Nanobody edits against an actinomycete anti-sigma factor antagonist

The binder covered a patch on this anti-sigma factor antagonist made up of an alanine-rich helix, the N-terminal strand beside it and part of a second helix. The surface was mostly nonpolar, with a few charged side chains at its margins.

Target: MTLDTRTTVRARTATITLTGDVDAASASVLDEAIAAAAVSSPRRLVLDLNAVDYLSSAGLRCLVFAHQRLGRGVEIVLAGAHPDVAETVRLAGFDRVATIEDQVGG

Starting nanobody (VHH), numbered sequentially along the chain: QVQLQESGGGLVQAGGSLRLSCAASGTISSNSPRGWYRQAPGKEREFVATISYNGITVYADSVKGRFTISRDNAKNTVYLQMNSLKPEDTAVYYCAVPRGFWSPDFYWGQGTQVTVSS

Structure prediction before any mutation:
Amino acid sequence: MTLDTRTTVRARTATITLTGDVDAASASVLDEAIAAAAVSSPRRLVLDLNAVDYLSSAGLRCLVFAHQRLGRGVEIVLAGAHPDVAETVRLAGFDRVATIEDQVGG
Amino acid sequence: QVQLQESGGGLVQAGGSLRLSCAASGTISSNSPRGWYRQAPGKEREFVATISYNGITVYADSVKGRFTISRDNAKNTVYLQMNSLKPEDTAVYYCAVPRGFWSPDFYWGQGTQVTVSS
Repeated sequence: MTLDTRTTVRARTATITLTGDVDAASASVLDEAIAAAAVSSPRRLVLDLNAVDYLSSAGLRCLVFAHQRLGRGVEIVLAGAHPDVAETVRLAGFDRVATIEDQVGG
Repeated sequence: QVQLQESGGGLVQAGGSLRLSCAASGTISSNSPRGWYRQAPGKEREFVATISYNGITVYADSVKGRFTISRDNAKNTVYLQMNSLKPEDTAVYYCAVPRGFWSPDFYWGQGTQVTVSS
């Protein structure tokens, strides 16, 4: 029940690789990782969800807040989401403000 | 009012090491991330590294594996340990502190010069 993050920055793209579950207990870890990545002033923020098994409503709230705080100048990409996670994102309507990709890529 | 005091810059031969420090004072949220940027002559200021309050680190790809960012929360100080320095690392290094946890605006230090000779 942990969430590990690893972040890389190349040019104006910050990529956060997430491993584990994003739930009420771990949402603050995601929030902190995004805030740290934001210091790089990215144009594009990629969340690599290939190793994420579960995304709760608390995790979705974290993504919504990130979009609101980063603003329209930052493209948010959700890459590699498992089908259940992708469905959750789409049902919440977050795909209207973020790009969902099947794989991490450019 | 916020004050950032950088130290540790200097001249070093390629392959050498330097350690930069930035002490912050004034009304800064203790929970905000701390970062380093650098600017070489004729180039735009570029991101180097950041560290969150709880130790999540982010590095620019060009310095990953050579530079290590750390912080001492009790002293409100951030450090940048720079190893295996290359001439390409020559720049003025700036301490960067977001004005708020999510703010796109930063407080900046005056900068400290790092010069790496071959």

In the starting design, the binder's P33, F47, T50 and F106 surrounded target V39. CDR2 met target E32, A33 and A36, while CDR3 reached across to the second helix. Structures were modelled, and whether an edit raised, lowered or preserved binding was computed rather than measured. Each mutant was made from the best design so far, called the incumbent, and compared with it.

Mutant 1. I56Q with F101L was predicted to reduce affinity for the target. In CDR2, I56 had rested against target E32 and A33. Glutamine kept the A33 contact and hydrogen-bonded to target T5 and the V29 backbone, while in CDR3, L101 lost the phenylalanine's contact with target A35. The new polar bonds apparently did not repay the lost packing, although either edit could have been responsible.

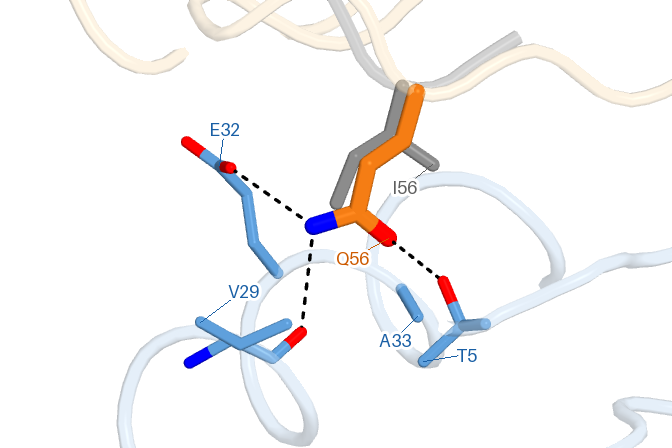
I56Q beside target T5, V29, E32 and A33, with the old side chain in gray, the new one in orange and target residues in blue. The close-ups each come from a single predicted structure, whose polar contacts are dashed; the text goes by what most predictions agree on, which may be fewer bonds.

Mutant 2. Versus the incumbent, I56R was expected to be a far weaker binder. Isoleucine's packing on target E32 and A33 gave way to a complex that could not be reliably modelled. A long, charged side chain probably suited this spot poorly, despite the acidic residue nearby.

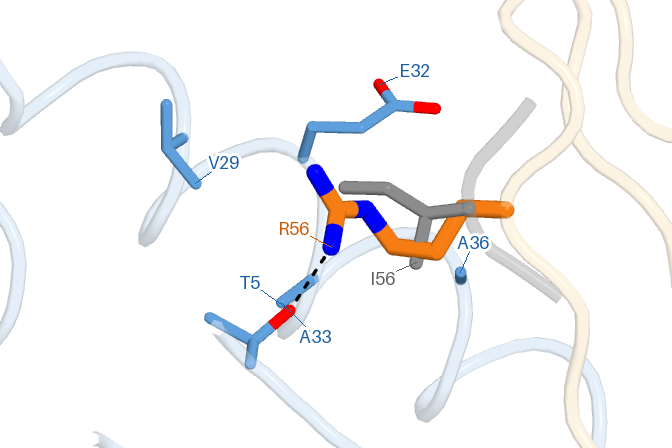
I56R with target V29, E32, A33 and A36.

Mutant 3. S52K with F106I was predicted to bind much less tightly than the incumbent. S52 in CDR2 had hydrogen-bonded to target E32, and F106 in CDR3 had covered target V39. No dependable binding position emerged. Lysine may have been too long for the serine's place, or isoleucine a poor substitute for the ring.

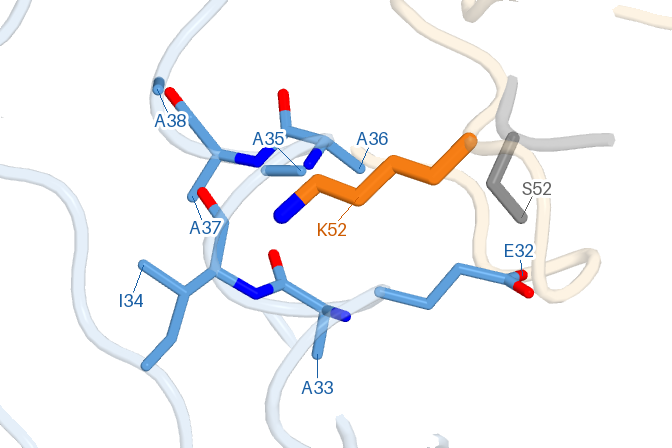
S52K, laid onto the earlier design's pose, with target E32, A35 and A36.

Mutant 4. N54G was an affinity-enhancing edit in the predictions, and it became the incumbent. The CDR2 asparagine had packed against target E32 and hydrogen-bonded to it, whereas glycine bonded to E32 through its backbone. Binder P33 gained contact with target A35 and binder V58 with target V9, although binder D61 lost its backbone bond to V9. Glycine's flexibility may have let the loop settle more comfortably around the glutamate.

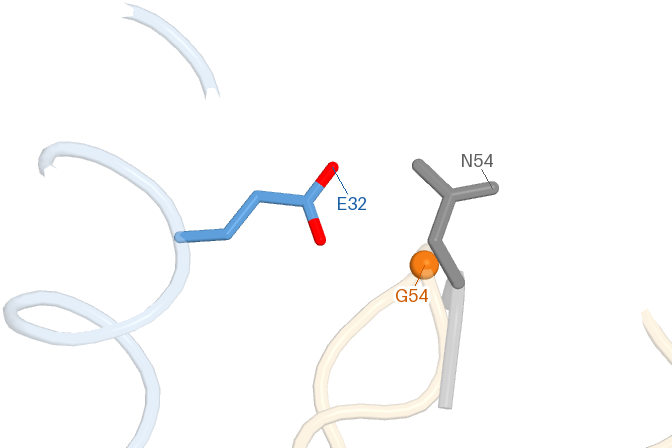
N54G beside target E32.

Mutant 5. Versus the incumbent, V58A with W102L was predicted to be the stronger binder, and both edits were carried forward. In CDR2, V58 had touched target T7, V9 and A36, and alanine kept only T7. In CDR3, leucine retained the tryptophan's contacts with target A35, A66 and R69, gave up F65 and added I34 and L70. Binder P98 reached target V39, and binder F101 exchanged its contact with target A35 for a backbone bond to target R69. Leucine plausibly fitted better between the helices, but neither edit was tested alone.

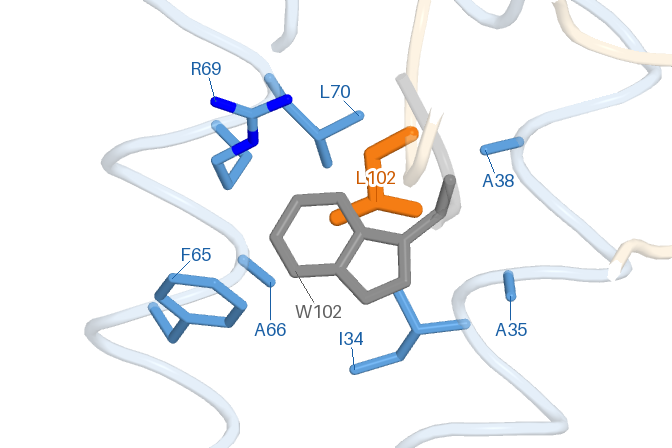
W102L among target I34, A35, F65, A66, R69 and L70.

Mutant 6. I56Y with F101Y was predicted to bind about as tightly as the incumbent, which stayed in place. Y56 kept the isoleucine's contacts with target V29 and E32 but lost A33. Y101 preserved the backbone bond to target R69, packed on that residue instead of F65, and added a hydrogen bond to target D31. Both positions seemed to tolerate tyrosine, unless a gain at one masked a loss at the other.

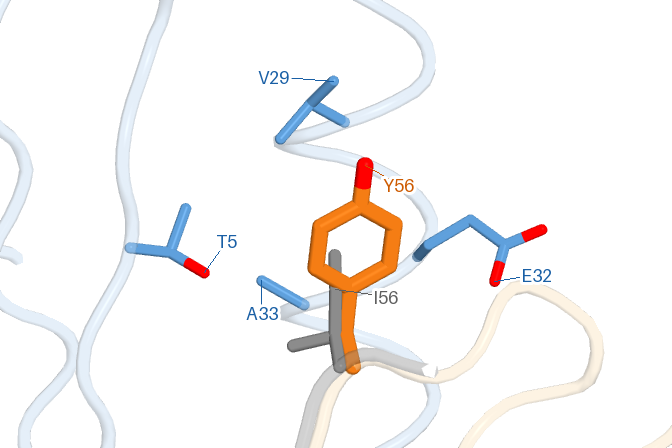
I56Y with target V29, E32 and A33.

Mutant 7. P33L with T50I was computed to reduce affinity sharply. In CDR1, leucine touched target A35 and A36, losing the proline's hold on V39. In CDR2, isoleucine still packed on target A36 and V39 but could not make the threonine's hydrogen bond to the A36 backbone. Despite some new contacts elsewhere, the bonds from binder Y37 to target S41 and from binder G54 to target E32 also disappeared. Extra bulk at the centre may have shifted the whole interface.

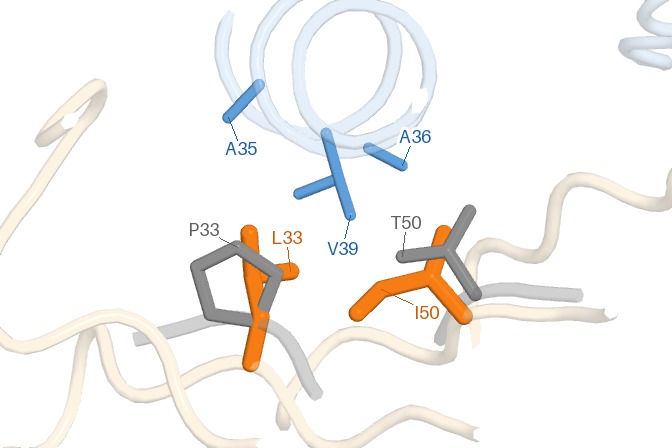
P33L and T50I with target A35, A36 and V39.

Mutant 8. Versus the incumbent, G35F with L102M was expected to be much the weaker binder. G35 in CDR1 had only grazed target V39, while L102 had sat between the two helices. The mutant yielded no convincing complex. A ring replacing glycine could have crowded V39, though the methionine's share of the loss was unknown.

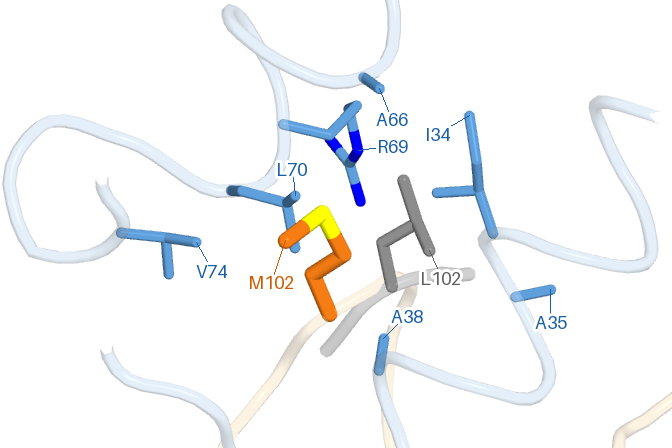
L102M, laid onto the earlier design's pose, with target I34, A35, A66, R69 and L70.

Mutant 9. I56N with L102W was predicted to bind far less tightly than the incumbent. Asparagine hydrogen-bonded to target T5 and still touched A33, but lost the isoleucine's packing on V29 and E32. The restored tryptophan touched target F65 instead of A66, and binder F101 lost its backbone bond to target R69. This fitted preferences for a less polar residue at 56 and leucine at 102, without separating the two.

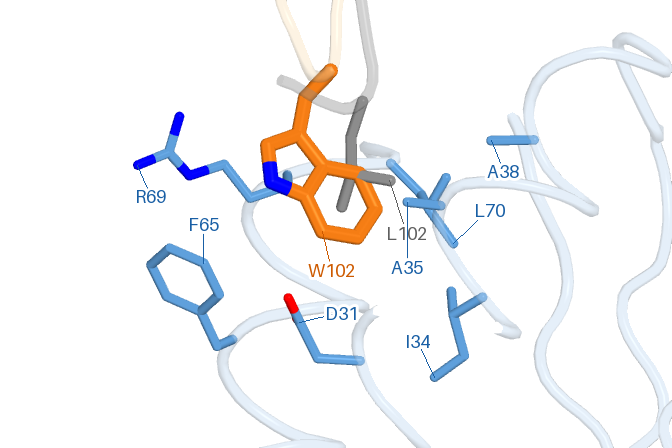
L102W with target I34, A35, F65, R69 and L70.

Mutant 10. T50Y with F106M was modelled as a strongly affinity-reducing change. Tyrosine stayed against target A36 and V39 but lacked the threonine's bond to the A36 backbone, and methionine hardly reached V39, where F106 had packed. Binder P33 also lost V39, and binder Y37 lost its bond to target S41. The enclosure around the valine appeared to have loosened, outweighing new contacts with the target's strand and first helix.

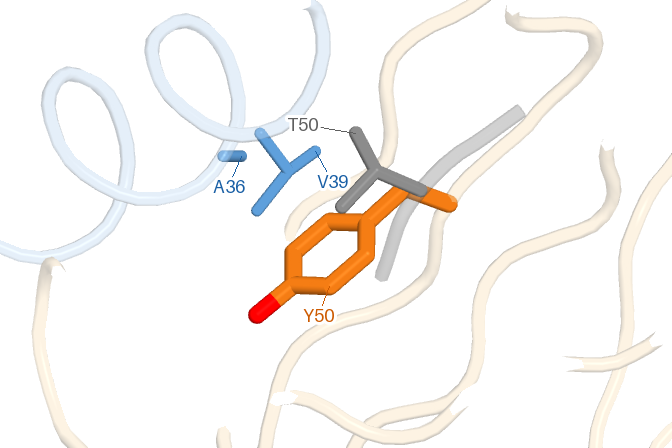
T50Y with target A36 and V39.

Mutant 11. Versus the incumbent, G35E with I56V was predicted to be a far weaker binder. G35 had lain at the edge of target V39, and I56 had covered target V29, E32 and A33. The mutant could not be placed on the target with any certainty. Burying a charge near the valine seemed a likelier cause than shortening isoleucine by one carbon, but the edits were not separated.

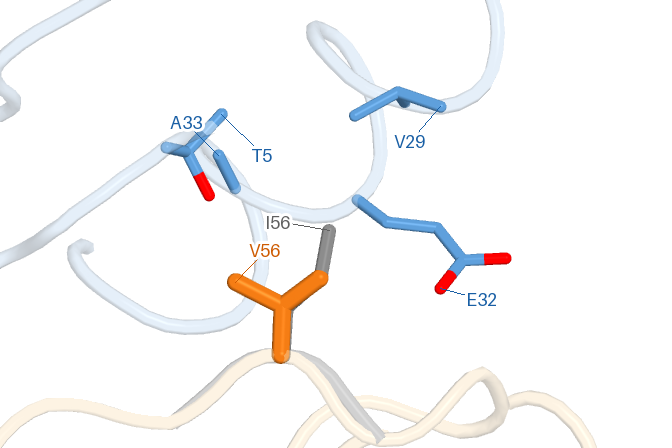
I56V, laid onto the earlier design's pose, with target V29, E32 and A33.

Mutant 12. S29P with R34K was computed to bind more tightly than the incumbent and replaced it. Neither CDR1 position made lasting contact with the target before or after, so the contacts did not explain the gain. An indirect effect, such as proline stiffening the loop, was possible.

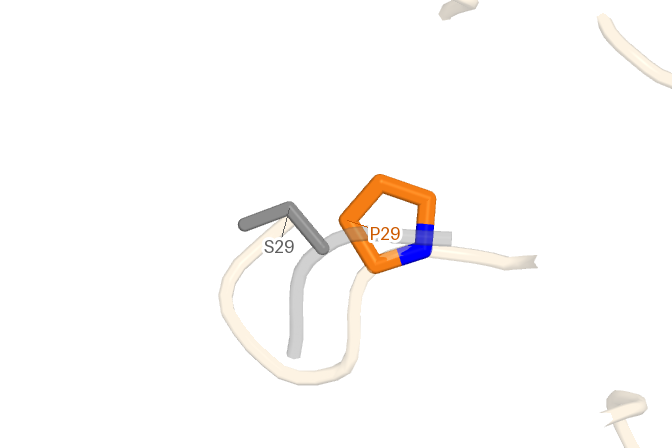
S29P, with no target residue near enough to be drawn.

Mutant 13. S32A with P104M was affinity-neutral in the predictions, and neither edit was kept. Position 32 in CDR1 stayed clear of the target. In CDR3, methionine reached target S41 and P42, which the proline had not. This extra contact at the rim brought no evident benefit.

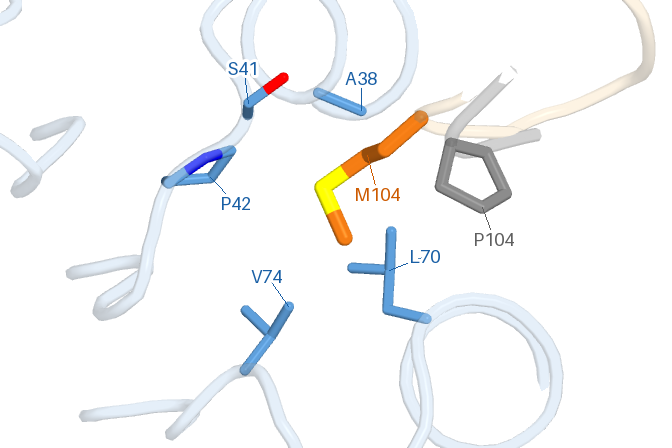
P104M with target A38, S41 and P42.

Mutant 14. Versus the incumbent, A58T with F106W was expected to be a much weaker binder. A58 had packed against target T7 and F106 against target V39, but the mutant had no well-defined pose. Both edits added bulk, and either might have crowded a close fit.

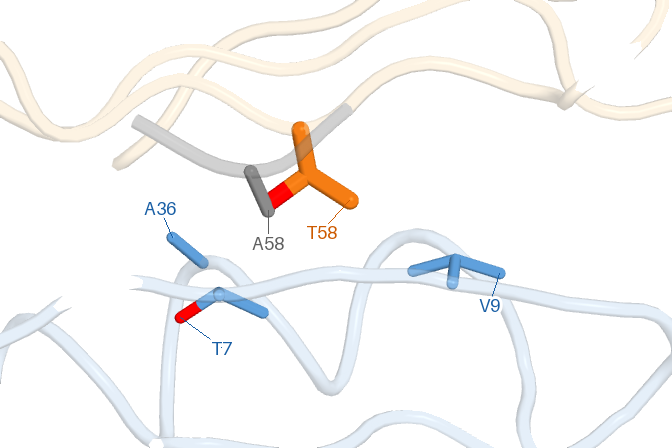
A58T with target T7, V9 and A36.

Mutant 15. S52W was predicted to bind far less tightly than the incumbent. Serine had both touched target E32 and hydrogen-bonded to it, whereas tryptophan gave no reliable complex. Together with the earlier lysine mutant, this suggested little room between position 52 and the helix.

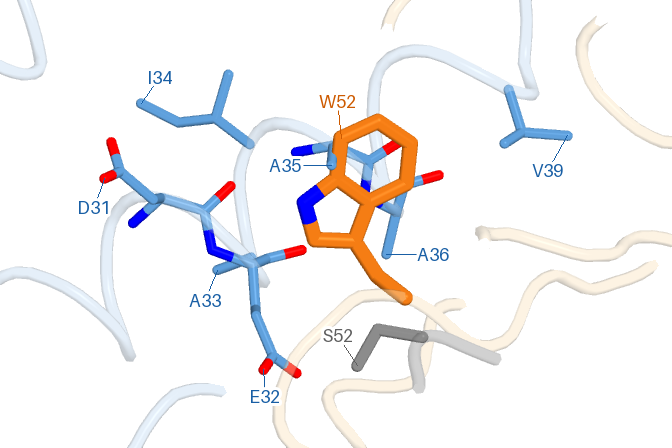
S52W, laid onto the earlier design's pose, with target E32, A35 and A36.

Mutant 16. T50M with P98Y was computed to lower affinity greatly. Methionine kept the threonine's packing on target A36 and V39 and extended to T7. In CDR3, tyrosine touched target A38 instead of the proline's partner, V39. Binder Y37 lost its packing on target V39, binder I56 left target V29, and binder Y59 lost a backbone bond to target V9. The larger side chains probably pushed the surfaces out of alignment.

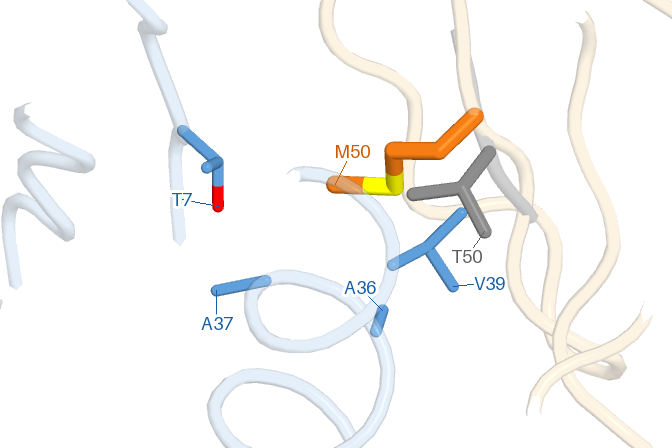
T50M with target T7, A36 and V39.

Mutant 17. Versus the incumbent, F106N was predicted to be far the weaker binder. Asparagine lost the ring's contact with target V39, and binder Y37 stopped packing on that valine too. As a lone edit, it pointed directly to the value of nonpolar cover from F106.

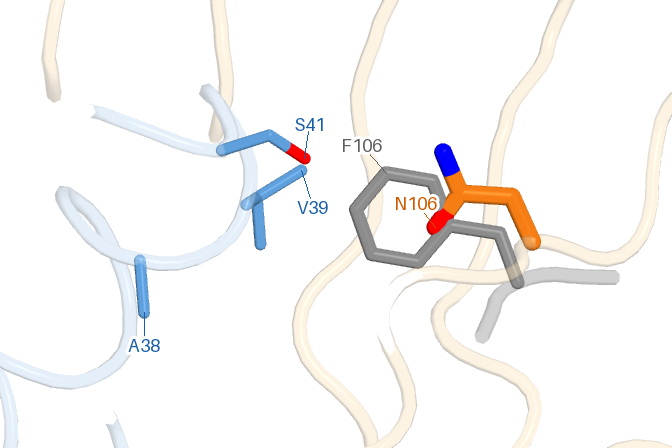
F106N with target A38, V39 and S41.

Mutant 18. Y59R with F106A was expected to bind less tightly than the incumbent. In CDR2, arginine kept the tyrosine's backbone bonds to target T7 and V9, which needed no particular side chain. Alanine no longer reached target V39, and binder L102 lost target L70. Removal of the ring at 106 was the likelier cause, though it was not isolated here.

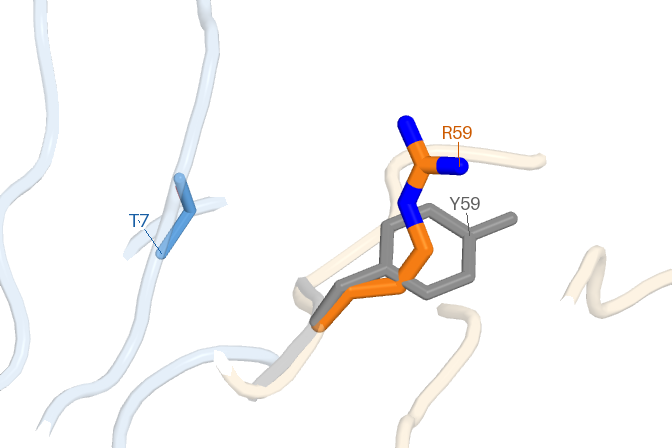
Y59R beside target T7.

The best design overall was mutant 12, which carried S29P, R34K, N54G, V58A and W102L. It was predicted to bind far better than the starting nanobody, with a confidently modelled interface.

Final sequence: QVQLQESGGGLVQAGGSLRLSCAASGTIPSNSPKGWYRQAPGKEREFVATISYGGITAYADSVKGRFTISRDNAKNTVYLQMNSLKPEDTAVYYCAVPRGFLSPDFYWGQGTQVTVSS

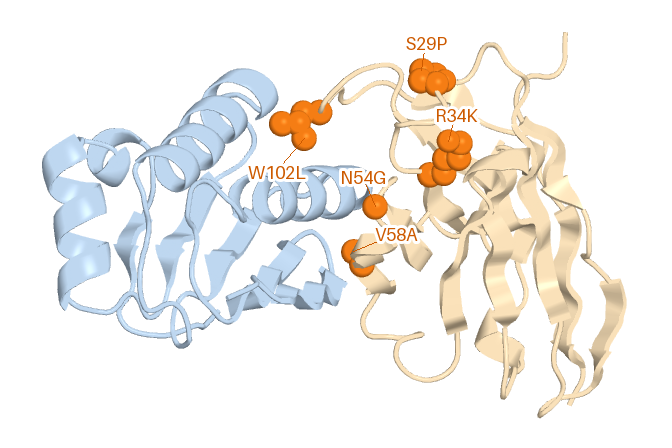
The final complex, with the target in pale blue, the binder in pale orange and the side chains that differ from the start as orange spheres.

The predictions favored a close, mostly nonpolar enclosure for target V39, built from binder P33, Y37, F47, T50, P98 and F106. Y37 also hydrogen-bonded to target S41 and the neighbouring backbone. Every mutant that replaced F106 or enlarged G35 or T50 fared worse, although only F106N was tested alone.

At target E32, the predictions favored small binder residues: serine at 52 and glycine at 54, bonding through its backbone. Binder position 56 suited isoleucine against target V29, E32 and A33, with tyrosine apparently tolerated. Along the target's strand, the favored arrangement was alanine at binder position 58 and backbone bonds from binder Y59 and D61. Leucine at binder position 102 filled the nonpolar site between the helices, though its benefit was never separated from that of A58.

The changes to avoid, on these predictions, were added bulk facing the alanine-rich helix, arginine or an amide at binder position 56, and loss of cover over target V39.